# Side-chain edits in a minibinder against an HNH nuclease domain-containing protein

## Starting design

The starting design was a helical minibinder of 68 residues that laid its first two helices against an HNH nuclease domain-containing protein from Bacillaceae. All complexes were modeled, and the binding outcomes were predicted from them rather than measured.

Target sequence: MIGKYYPYSKEAQLYQNRKRTKNKNFSMAVKLAIFERDRYRCVKCGSHLIDSVPHHITYKSQGGQGTKRNGATTCRRCHDWAHHKCQGPYGEPSSEGRKWFEDWRDRMLDEAGNLK

Starting binder sequence: MSKKEKKEFLKAAKAFMFRGDDEEAYKQISAILELDKKQVKILKEVFELMKKSDEKDYEKVFDKVVNR

Here is the predicted structure of the unmutated complex.
Amino acid sequence: MIGKYYPYSKEAQLYQNRKRTKNKNFSMAVKLAIFERDRYRCVKCGSHLIDSVPHHITYKSQGGQGTKRNGATTCRRCHDWAHHKCQGPYGEPSSEGRKWFEDWRDRMLDEAGNLK
Amino acid sequence: MSKKEKKEFLKAAKAFMFRGDDEEAYKQISAILELDKKQVKILKEVFELMKKSDEKDYEKVFDKVVNR
């Protein structure tokens, strides 16, 4: 069995430092680009009553990054729906919220996070 | 007023083009742009002056409000 010790190399230290300092939150510039792309409306229900922070489509807890492609403008209800916390705005089951935003991203956005 | 504050005002003005400038919009835009109470007051004064004077140049009105 290979031992559990991993030699510290300069490359490994640089990788760990970058990983440790990597910020998963949206910068102000990225946040505004998301809101402008989405016309300051929830992408699911069209509501003007949006949260001040975009939804991370791939959750931060699962490695989701603060990129334009990973952000969607949502109202509180649709944001909660994306996290399975309530029904969707048209009565959709709570279990469907996360996947709906993942599918929306793939359908609507290019690799840079702009509308196709 | 600083160059940074003017830049933040212009971003707020652009957001209102999509949203509208009612009281709820001031709450939402201030949260999004992290505006303080002074900045929100300036925004309100600018939009009121634009309505009263029928002026459409946000930057011109902003300069007038902050330099009076």
């Amino acid at each position: 069995m290979i031992g559990k010790y991993y030699p510290y190399s300069k490359e490994a230290q640089l990788y760990q430092n970058r990983k440790r300092t990597k910020n998963k939150n949206f910068s102000m510039a990225v946040k505004l680009a998301i809101f402008e792309r989405d016309r300051y409306r929830c992408v699911k229900c069209g509501s003007h009553l949006i949260d001040s922070v975009p939804h991370h489509i791939t959750y931060k807890s699962q490695g989701g990054q603060g990129t334009k492609r990973n952000g969607a403008t949502t109202c509180r209800r649709c944001h909660d729906w994306a996290h399975h916390k309530c029904q969707g705005p048209y009565g959709e089951p709570s279990s469907e919220g996360r996947k709906w935003f993942e599918d929306w991203r793939d359908r609507m956005l290019d690799e840079a996070g702009n509308l196709k | 007023m600083s160059k940074k504050e003017k830049k933040e005002f212009l971003k707020a003005a652009k957001a209102f083009m999509f949203r509208g400038d009612d009281e709820e919009a001031y709450k939402q835009i201030s949260a999004i742009l992290e505006l303080d109470k002074k900045q929100v007051k300036i925004l309100k004064e600018v939009f009121e002056l634009m309505k009263k004077s029928d002026e459409k140049d946000y930057e011109k009105v902003f300069d007038k409000v902050v330099n009076r």

On binder helix 1, Lys14 formed a salt bridge with target Glu36, Ala15 and Phe18 met target Tyr40, and Arg19 lay against target His48. On helix 2, Glu24 and Gln28 touched target Leu49, while Ile32, Leu33 and the adjoining Glu34 reached the target helix bearing Met28, Lys31, Leu32 and Phe35. Each trial edited the best binder so far, termed the baseline, and was compared with it.

## Trial 1: Glu8 to Trp

Glu8, on helix 1, had no stable target contact. Following its edit to Trp, predicted binding was enhanced, and the variant became the baseline. Trp8 rested against target Met28, Ala29 and Leu32, probably covering a nonpolar patch ill suited to a carboxylate.

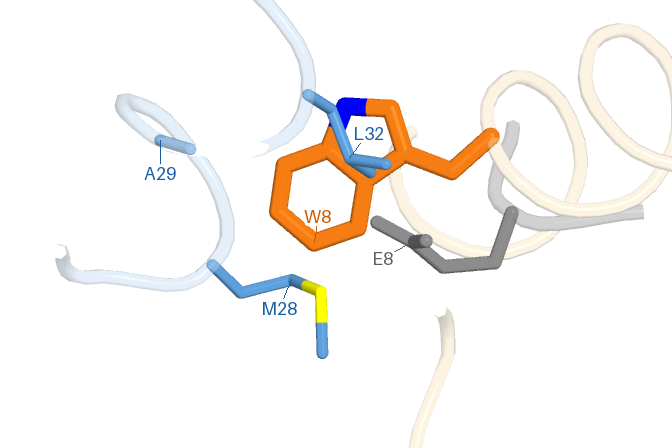
Glu8 to Trp, with the old side chain gray, the new one orange, and target Met28, Ala29 and Leu32 blue. Only one of the repeated predictions is pictured each time, with dashes for its possible hydrogen bonds; a bond that most other predictions lack is treated as absent in the text.

## Trial 2: Arg19 to Met, Ile32 to Val

Arg19 hydrogen-bonded to target His48. Ile32 touched target Phe35 and Ser52, and its backbone hydrogen-bonded to target Lys31. The pair of edits was predicted to be strongly unfavorable and was dropped. No reliable pose emerged. Losing the arginine's hydrogen bond or the isoleucine's extra carbon may have loosened the fit.

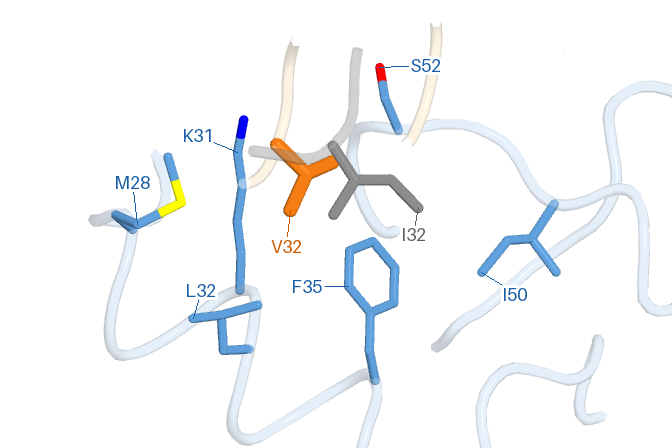
Ile32 to Val, near target Lys31, Phe35 and Ser52.

## Trial 3: Lys4 to Glu, Arg19 to Tyr, Gln28 to Arg

Lys4, on helix 1, had no lasting contact, and Arg19 engaged target His48. Gln28 touched target Leu49 and hydrogen-bonded to the backbone of target His48 and Ile50. Should the binder carry all three edits, the prediction ran, its affinity would rise sharply, and they entered the baseline.

Glu4 grazed target Ala29, Tyr19 lay against target His48, and Arg28 kept the contacts with target Leu49 and Ile50. Trp8 left target Met28 and Ala29 for target Phe35 and Tyr40, gaining a hydrogen bond to the target Leu32 backbone. This aromatic seat may explain the gain, although no single edit could be credited.

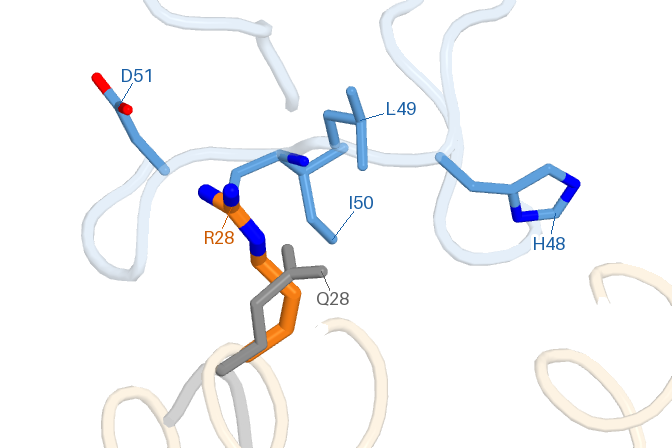
Gln28 to Arg, beside target His48, Leu49 and Ile50.

## Trial 4: Lys11 to Arg, Val61 to Ile

Lys11, on helix 1, formed a salt bridge with target Glu36; Val61, on helix 4, lay outside the interface. Given these edits, the binder was expected to bind far worse, and the baseline stood. Arg11 preserved the bridge, but the binder shifted, and Trp8 lost its hydrogen bond and both aromatic partners, a plausible source of the penalty.

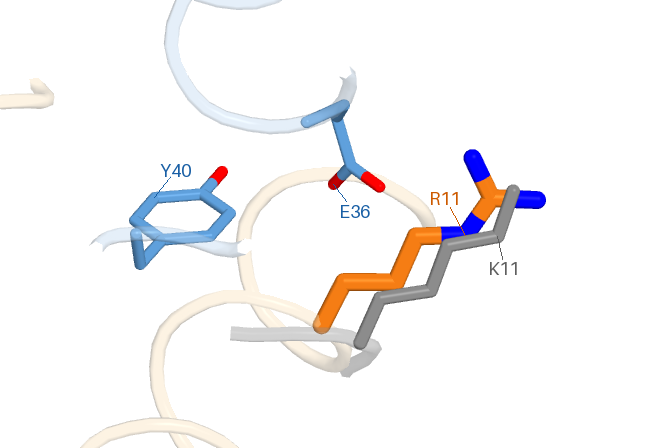
Lys11 to Arg, with target Glu36 and Tyr40.

## Trial 5: Lys6 to Gln, Lys11 to Arg, Ser53 to Asn

Lys11 paired with target Glu36, whereas Lys6 (helix 1) and Ser53 (a loop) had no regular partner. Predicted binding went down, and the edits were discarded. In a shifted pose, Arg11 met target Met28 and Leu32, Lys14 took over the salt bridge, and Trp8 lost target Leu32 and Phe35. Both Arg11 variants thus unseated Trp8, suggesting that positive charge alone was insufficient at position 11.

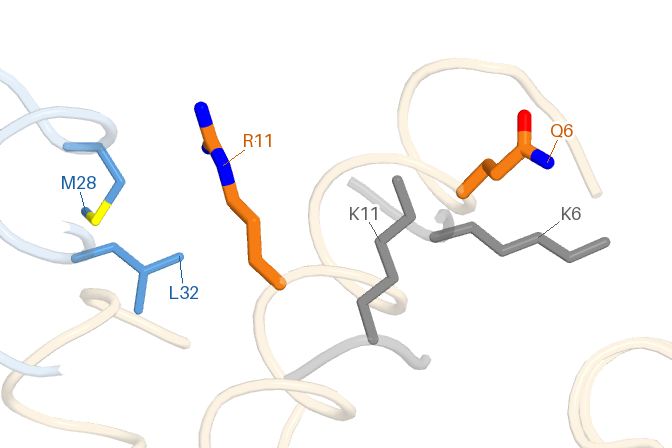
Lys11 to Arg and Lys6 to Gln, with target Met28 and Leu32.

## Trial 6: Phe47 to Val

Phe47, on helix 3, made no persistent target contact. Following its edit to Val, predicted binding was greatly reduced, and Phe was retained. The variant could not be placed with confidence. The ring may have supported the binder's own core, where valine would leave a cavity.

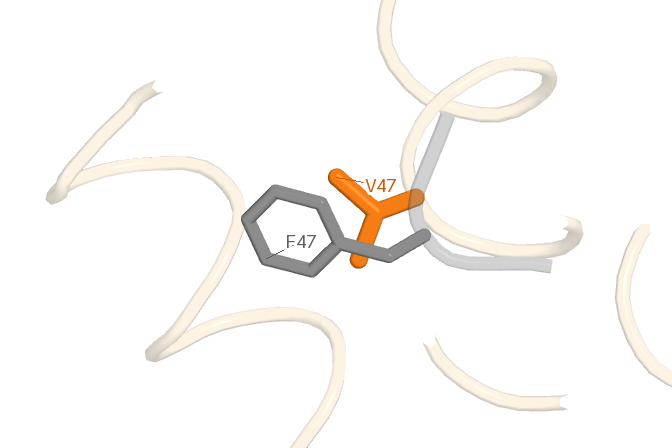
Phe47 to Val, with no target residue close enough to draw.

## Trial 7: Ala25 to Ile

Ala25 sat on helix 2 without a stable target partner. The edit was computed to be unfavorable and was not kept. Ile25 likewise found no partner, so the contacts did not explain the loss.

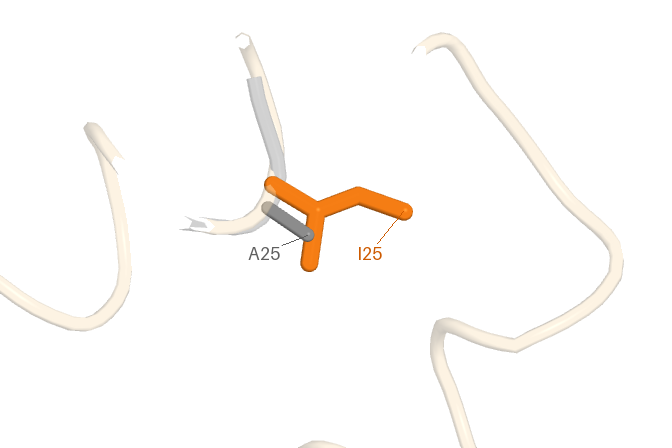
Ala25 to Ile, with no target residue in drawing range.

## Trial 8: Glu4 to Phe, Trp8 to Lys, Ile32 to Gln

Glu4 brushed target Ala29, while Trp8 and Ile32 shared target Phe35 among their partners. Should the binder carry these edits, its affinity was predicted to fall steeply, so the baseline remained. The pose was uncertain, plausibly because two large nonpolar groups facing a hydrophobic surface had become charged or polar.

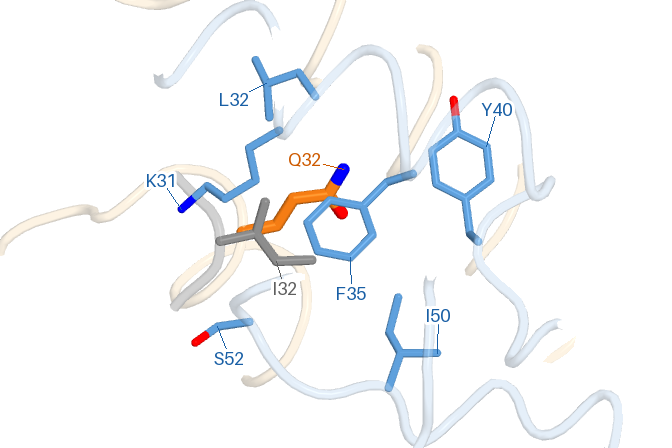
Ile32 to Gln, near target Lys31, Phe35 and Ser52.

## Trial 9: Asp22 to Ala, Leu35 to Met

Neither Asp22, on helix 2, nor Leu35, in the following loop, consistently touched the target. Given both edits, the binder was expected to bind better, and it became the baseline. The new residues also stayed off the interface, although Lys11 gained contact with target Tyr40. The benefit was presumably indirect and could not be assigned to either edit.

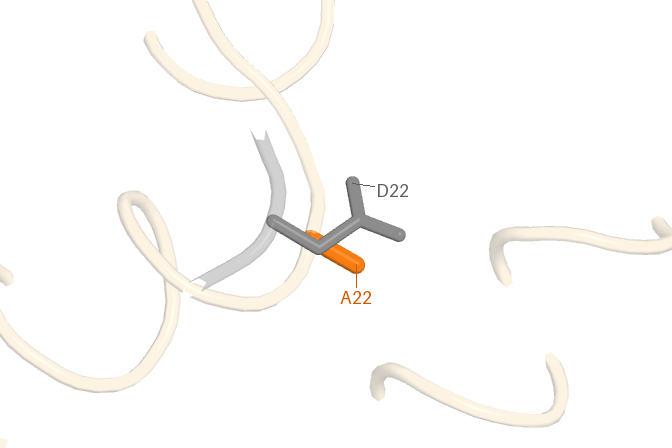
Asp22 to Ala, with no target residue near enough to show.

## Trial 10: Lys11 to Gln, Phe16 to Glu

On helix 1, Lys11 engaged target Glu36 and Tyr40, and Phe16 nestled among target Tyr40, His48 and Ile50. Modeled binding went down sharply, and the edits were dropped. No dependable pose was found. Removing a salt bridge and placing a carboxylate in a largely nonpolar site could both have contributed.

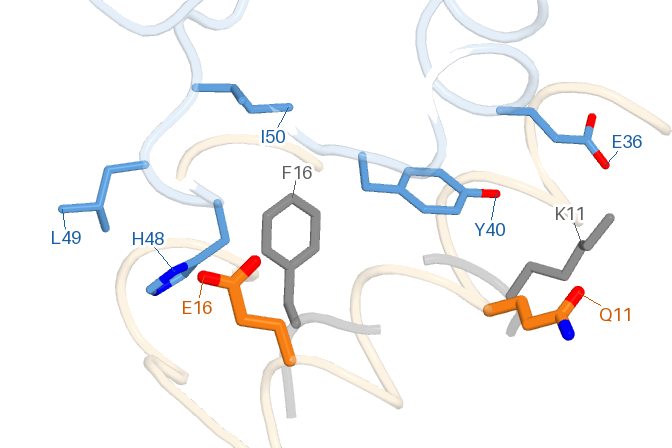
Phe16 to Glu and Lys11 to Gln, with target Glu36, Tyr40, His48 and Ile50.

## Trial 11: Glu5 to Met, Leu33 to Glu, Glu34 to Gln

Glu5, on helix 1, skimmed target Met28 and Leu32. Leu33 leaned on target Leu32, and Glu34 touched target Met28 and formed a salt bridge with target Lys31. Following the edits, predicted binding was much reduced, leaving the baseline unchanged. The placement was unreliable, perhaps because a hydrophobic contact and a charge pair were sacrificed together.

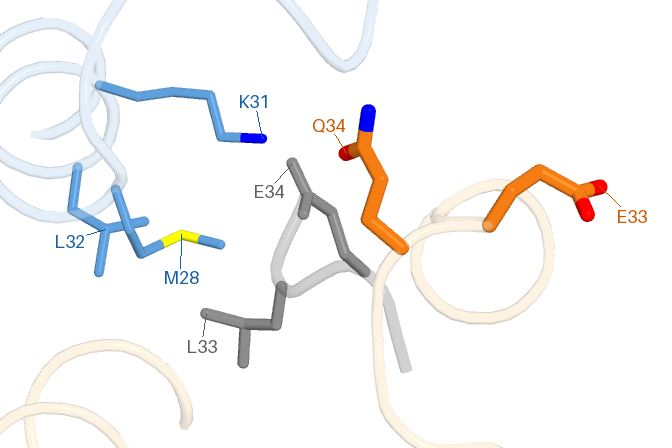
Glu34 to Gln and Leu33 to Glu, with target Met28, Lys31 and Leu32.

## Trial 12: Ala31 to Leu, Ile32 to Leu

On helix 2, Ala31 lightly touched target Lys31 and Ser52, and Ile32 sat against target Phe35 and Ser52. The pair was predicted to be highly unfavorable and was set aside. The pose was unresolved. Because both positions stayed hydrophobic, added bulk or altered branching was the likelier cause.

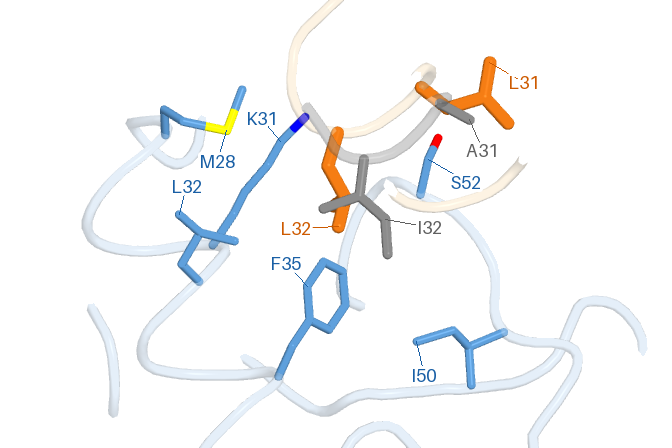
Ile32 to Leu and Ala31 to Leu, near target Lys31, Phe35 and Ser52.

## Trial 13: Trp8 to Glu, Arg28 to Lys, Ile32 to Pro

Trp8 and Ile32 both met target Phe35, and Arg28 held target Leu49 and the Ile50 backbone. A binder carrying these edits was predicted to fall far in affinity and was not adopted. No trustworthy pose resulted. Beyond the loss of the tryptophan ring, proline may have distorted helix 2.

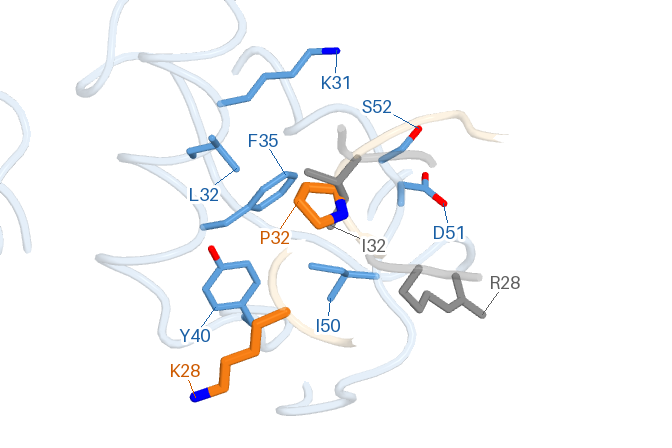
Ile32 to Pro and Arg28 to Lys, near target Phe35, Ile50 and Ser52.

## Trial 14: Tyr19 to Phe

Tyr19 lay against target Arg41 and His48 and hydrogen-bonded to the former. Given Phe instead, the binder was expected to bind about equally well, and the baseline kept Tyr. Phe19 touched both partners without the hydrogen bond, suggesting that the ring mattered more than the hydroxyl.

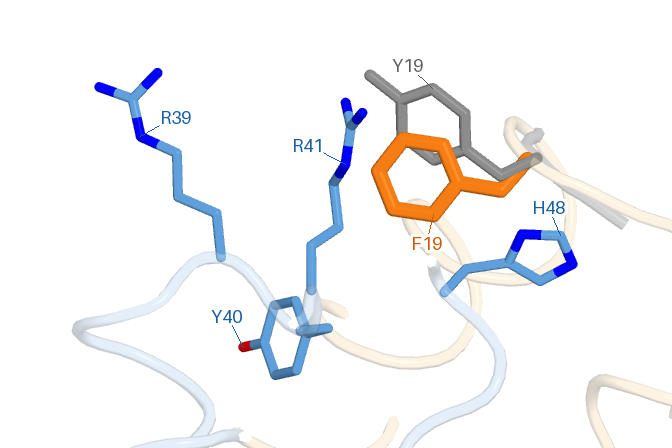
Tyr19 to Phe, beside target Arg41 and His48.

## Trial 15: Trp8 to Glu, Arg28 to Lys

Trp8 covered target Leu32, Phe35 and Tyr40, and Arg28 engaged target Leu49 and Ile50. Predicted binding went down steeply, and neither edit was kept. Even with Ile32 intact, the pose was uncertain. Losing Trp8 probably contributed, given trial 1, but the effect of Lys28 was not isolated.

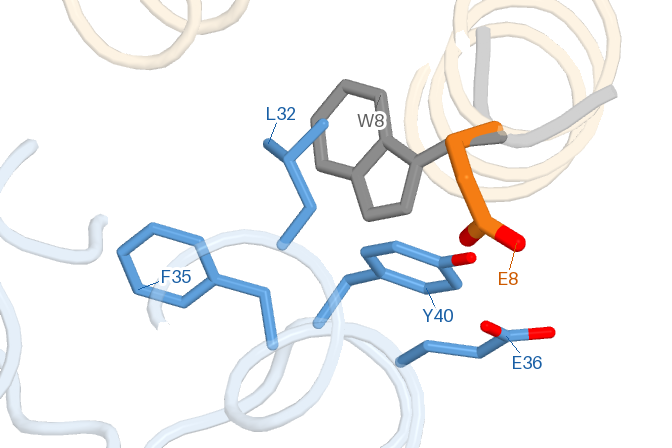
Trp8 to Glu, with target Leu32, Phe35 and Tyr40.

## Trial 16: Tyr19 to Leu, Glu24 to Trp, Arg28 to Trp

Tyr19 contacted target Arg41 and His48, while Glu24 and Arg28 shared target Leu49. Following the edits, computed binding was greatly reduced, and the baseline stood. Leu19 only grazed target His48, Trp24 met target His48 and Leu49, and Trp28 spread over target Phe35, Tyr40, Ile50 and Ser52. The binder shifted and Trp8 lost its aromatic partners, suggesting that Trp28 competed for the same site.

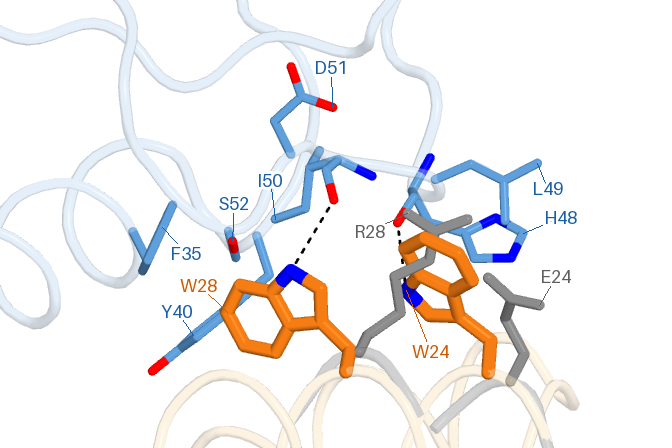
Arg28 to Trp and Glu24 to Trp, near target Phe35, Tyr40, His48 and Leu49.

## Trial 17: Ala12 to Leu, Glu24 to Lys, Leu33 to Met

Ala12 (helix 1), Glu24 and Leu33 touched target Tyr40, Leu49 and Leu32, respectively. Should the binder carry these edits, its affinity was expected to fall sharply, and they were discarded. Leu12 contacted target Leu32 and Tyr40, Lys24 had no stable partner, and Met33 merely brushed target Met28. Trp8 again lost its hydrogen bond and aromatic partners, possibly crowded out by Leu12 one helical turn away.

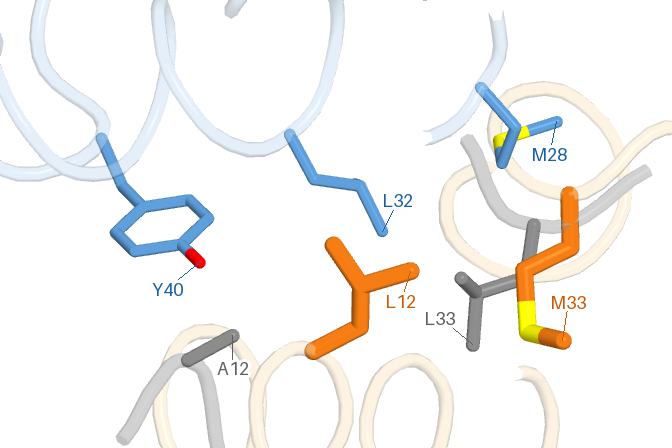
Ala12 to Leu and Leu33 to Met, with target Met28, Leu32 and Tyr40.

## Final design

The best design came from trial 9 and was predicted to bind far better than the start, with a confidently modeled interface. It carried Lys4 to Glu, Glu8 to Trp, Arg19 to Tyr, Asp22 to Ala, Gln28 to Arg and Leu35 to Met.

Final binder sequence: MSKEEKKWFLKAAKAFMFYGDAEEAYKRISAILEMDKKQVKILKEVFELMKKSDEKDYEKVFDKVVNR

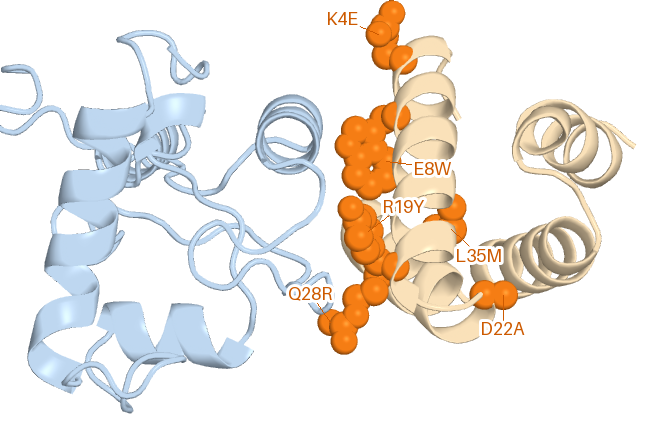
The final complex, with the target pale blue, the binder pale orange, and side chains that differ from the start as orange spheres.

## What the predictions favored

The predictions favored closely fitted nonpolar cover of target Leu32, Phe35 and Tyr40, supplied by binder Trp8, Phe16, Ile32 and Leu33, with small alanines at positions 12 and 15. Salt bridges flanked this patch, from Lys11 to target Glu36 and from Glu34 to target Lys31. Along the target's loops, the preferred designs placed Tyr or Phe at binder position 19 against target Arg41 and His48, and Glu24 and Arg28 against target Leu49, with Arg28 also hydrogen-bonding to the target Ile50 backbone.

The predictions disfavored charged or polar replacements in the hydrophobic patch, added bulk at binder positions 12, 24, 28 and 31, and even conservative edits of Lys11 or Ile32, although all of this evidence came from combined edits. Single edits showed that shrinking Phe47 or enlarging Ala25 carried a predicted cost even away from the interface. The most consistent warning was displacement of Trp8, since every variant modeled with that ring moved off target Phe35 was predicted to bind worse than its baseline.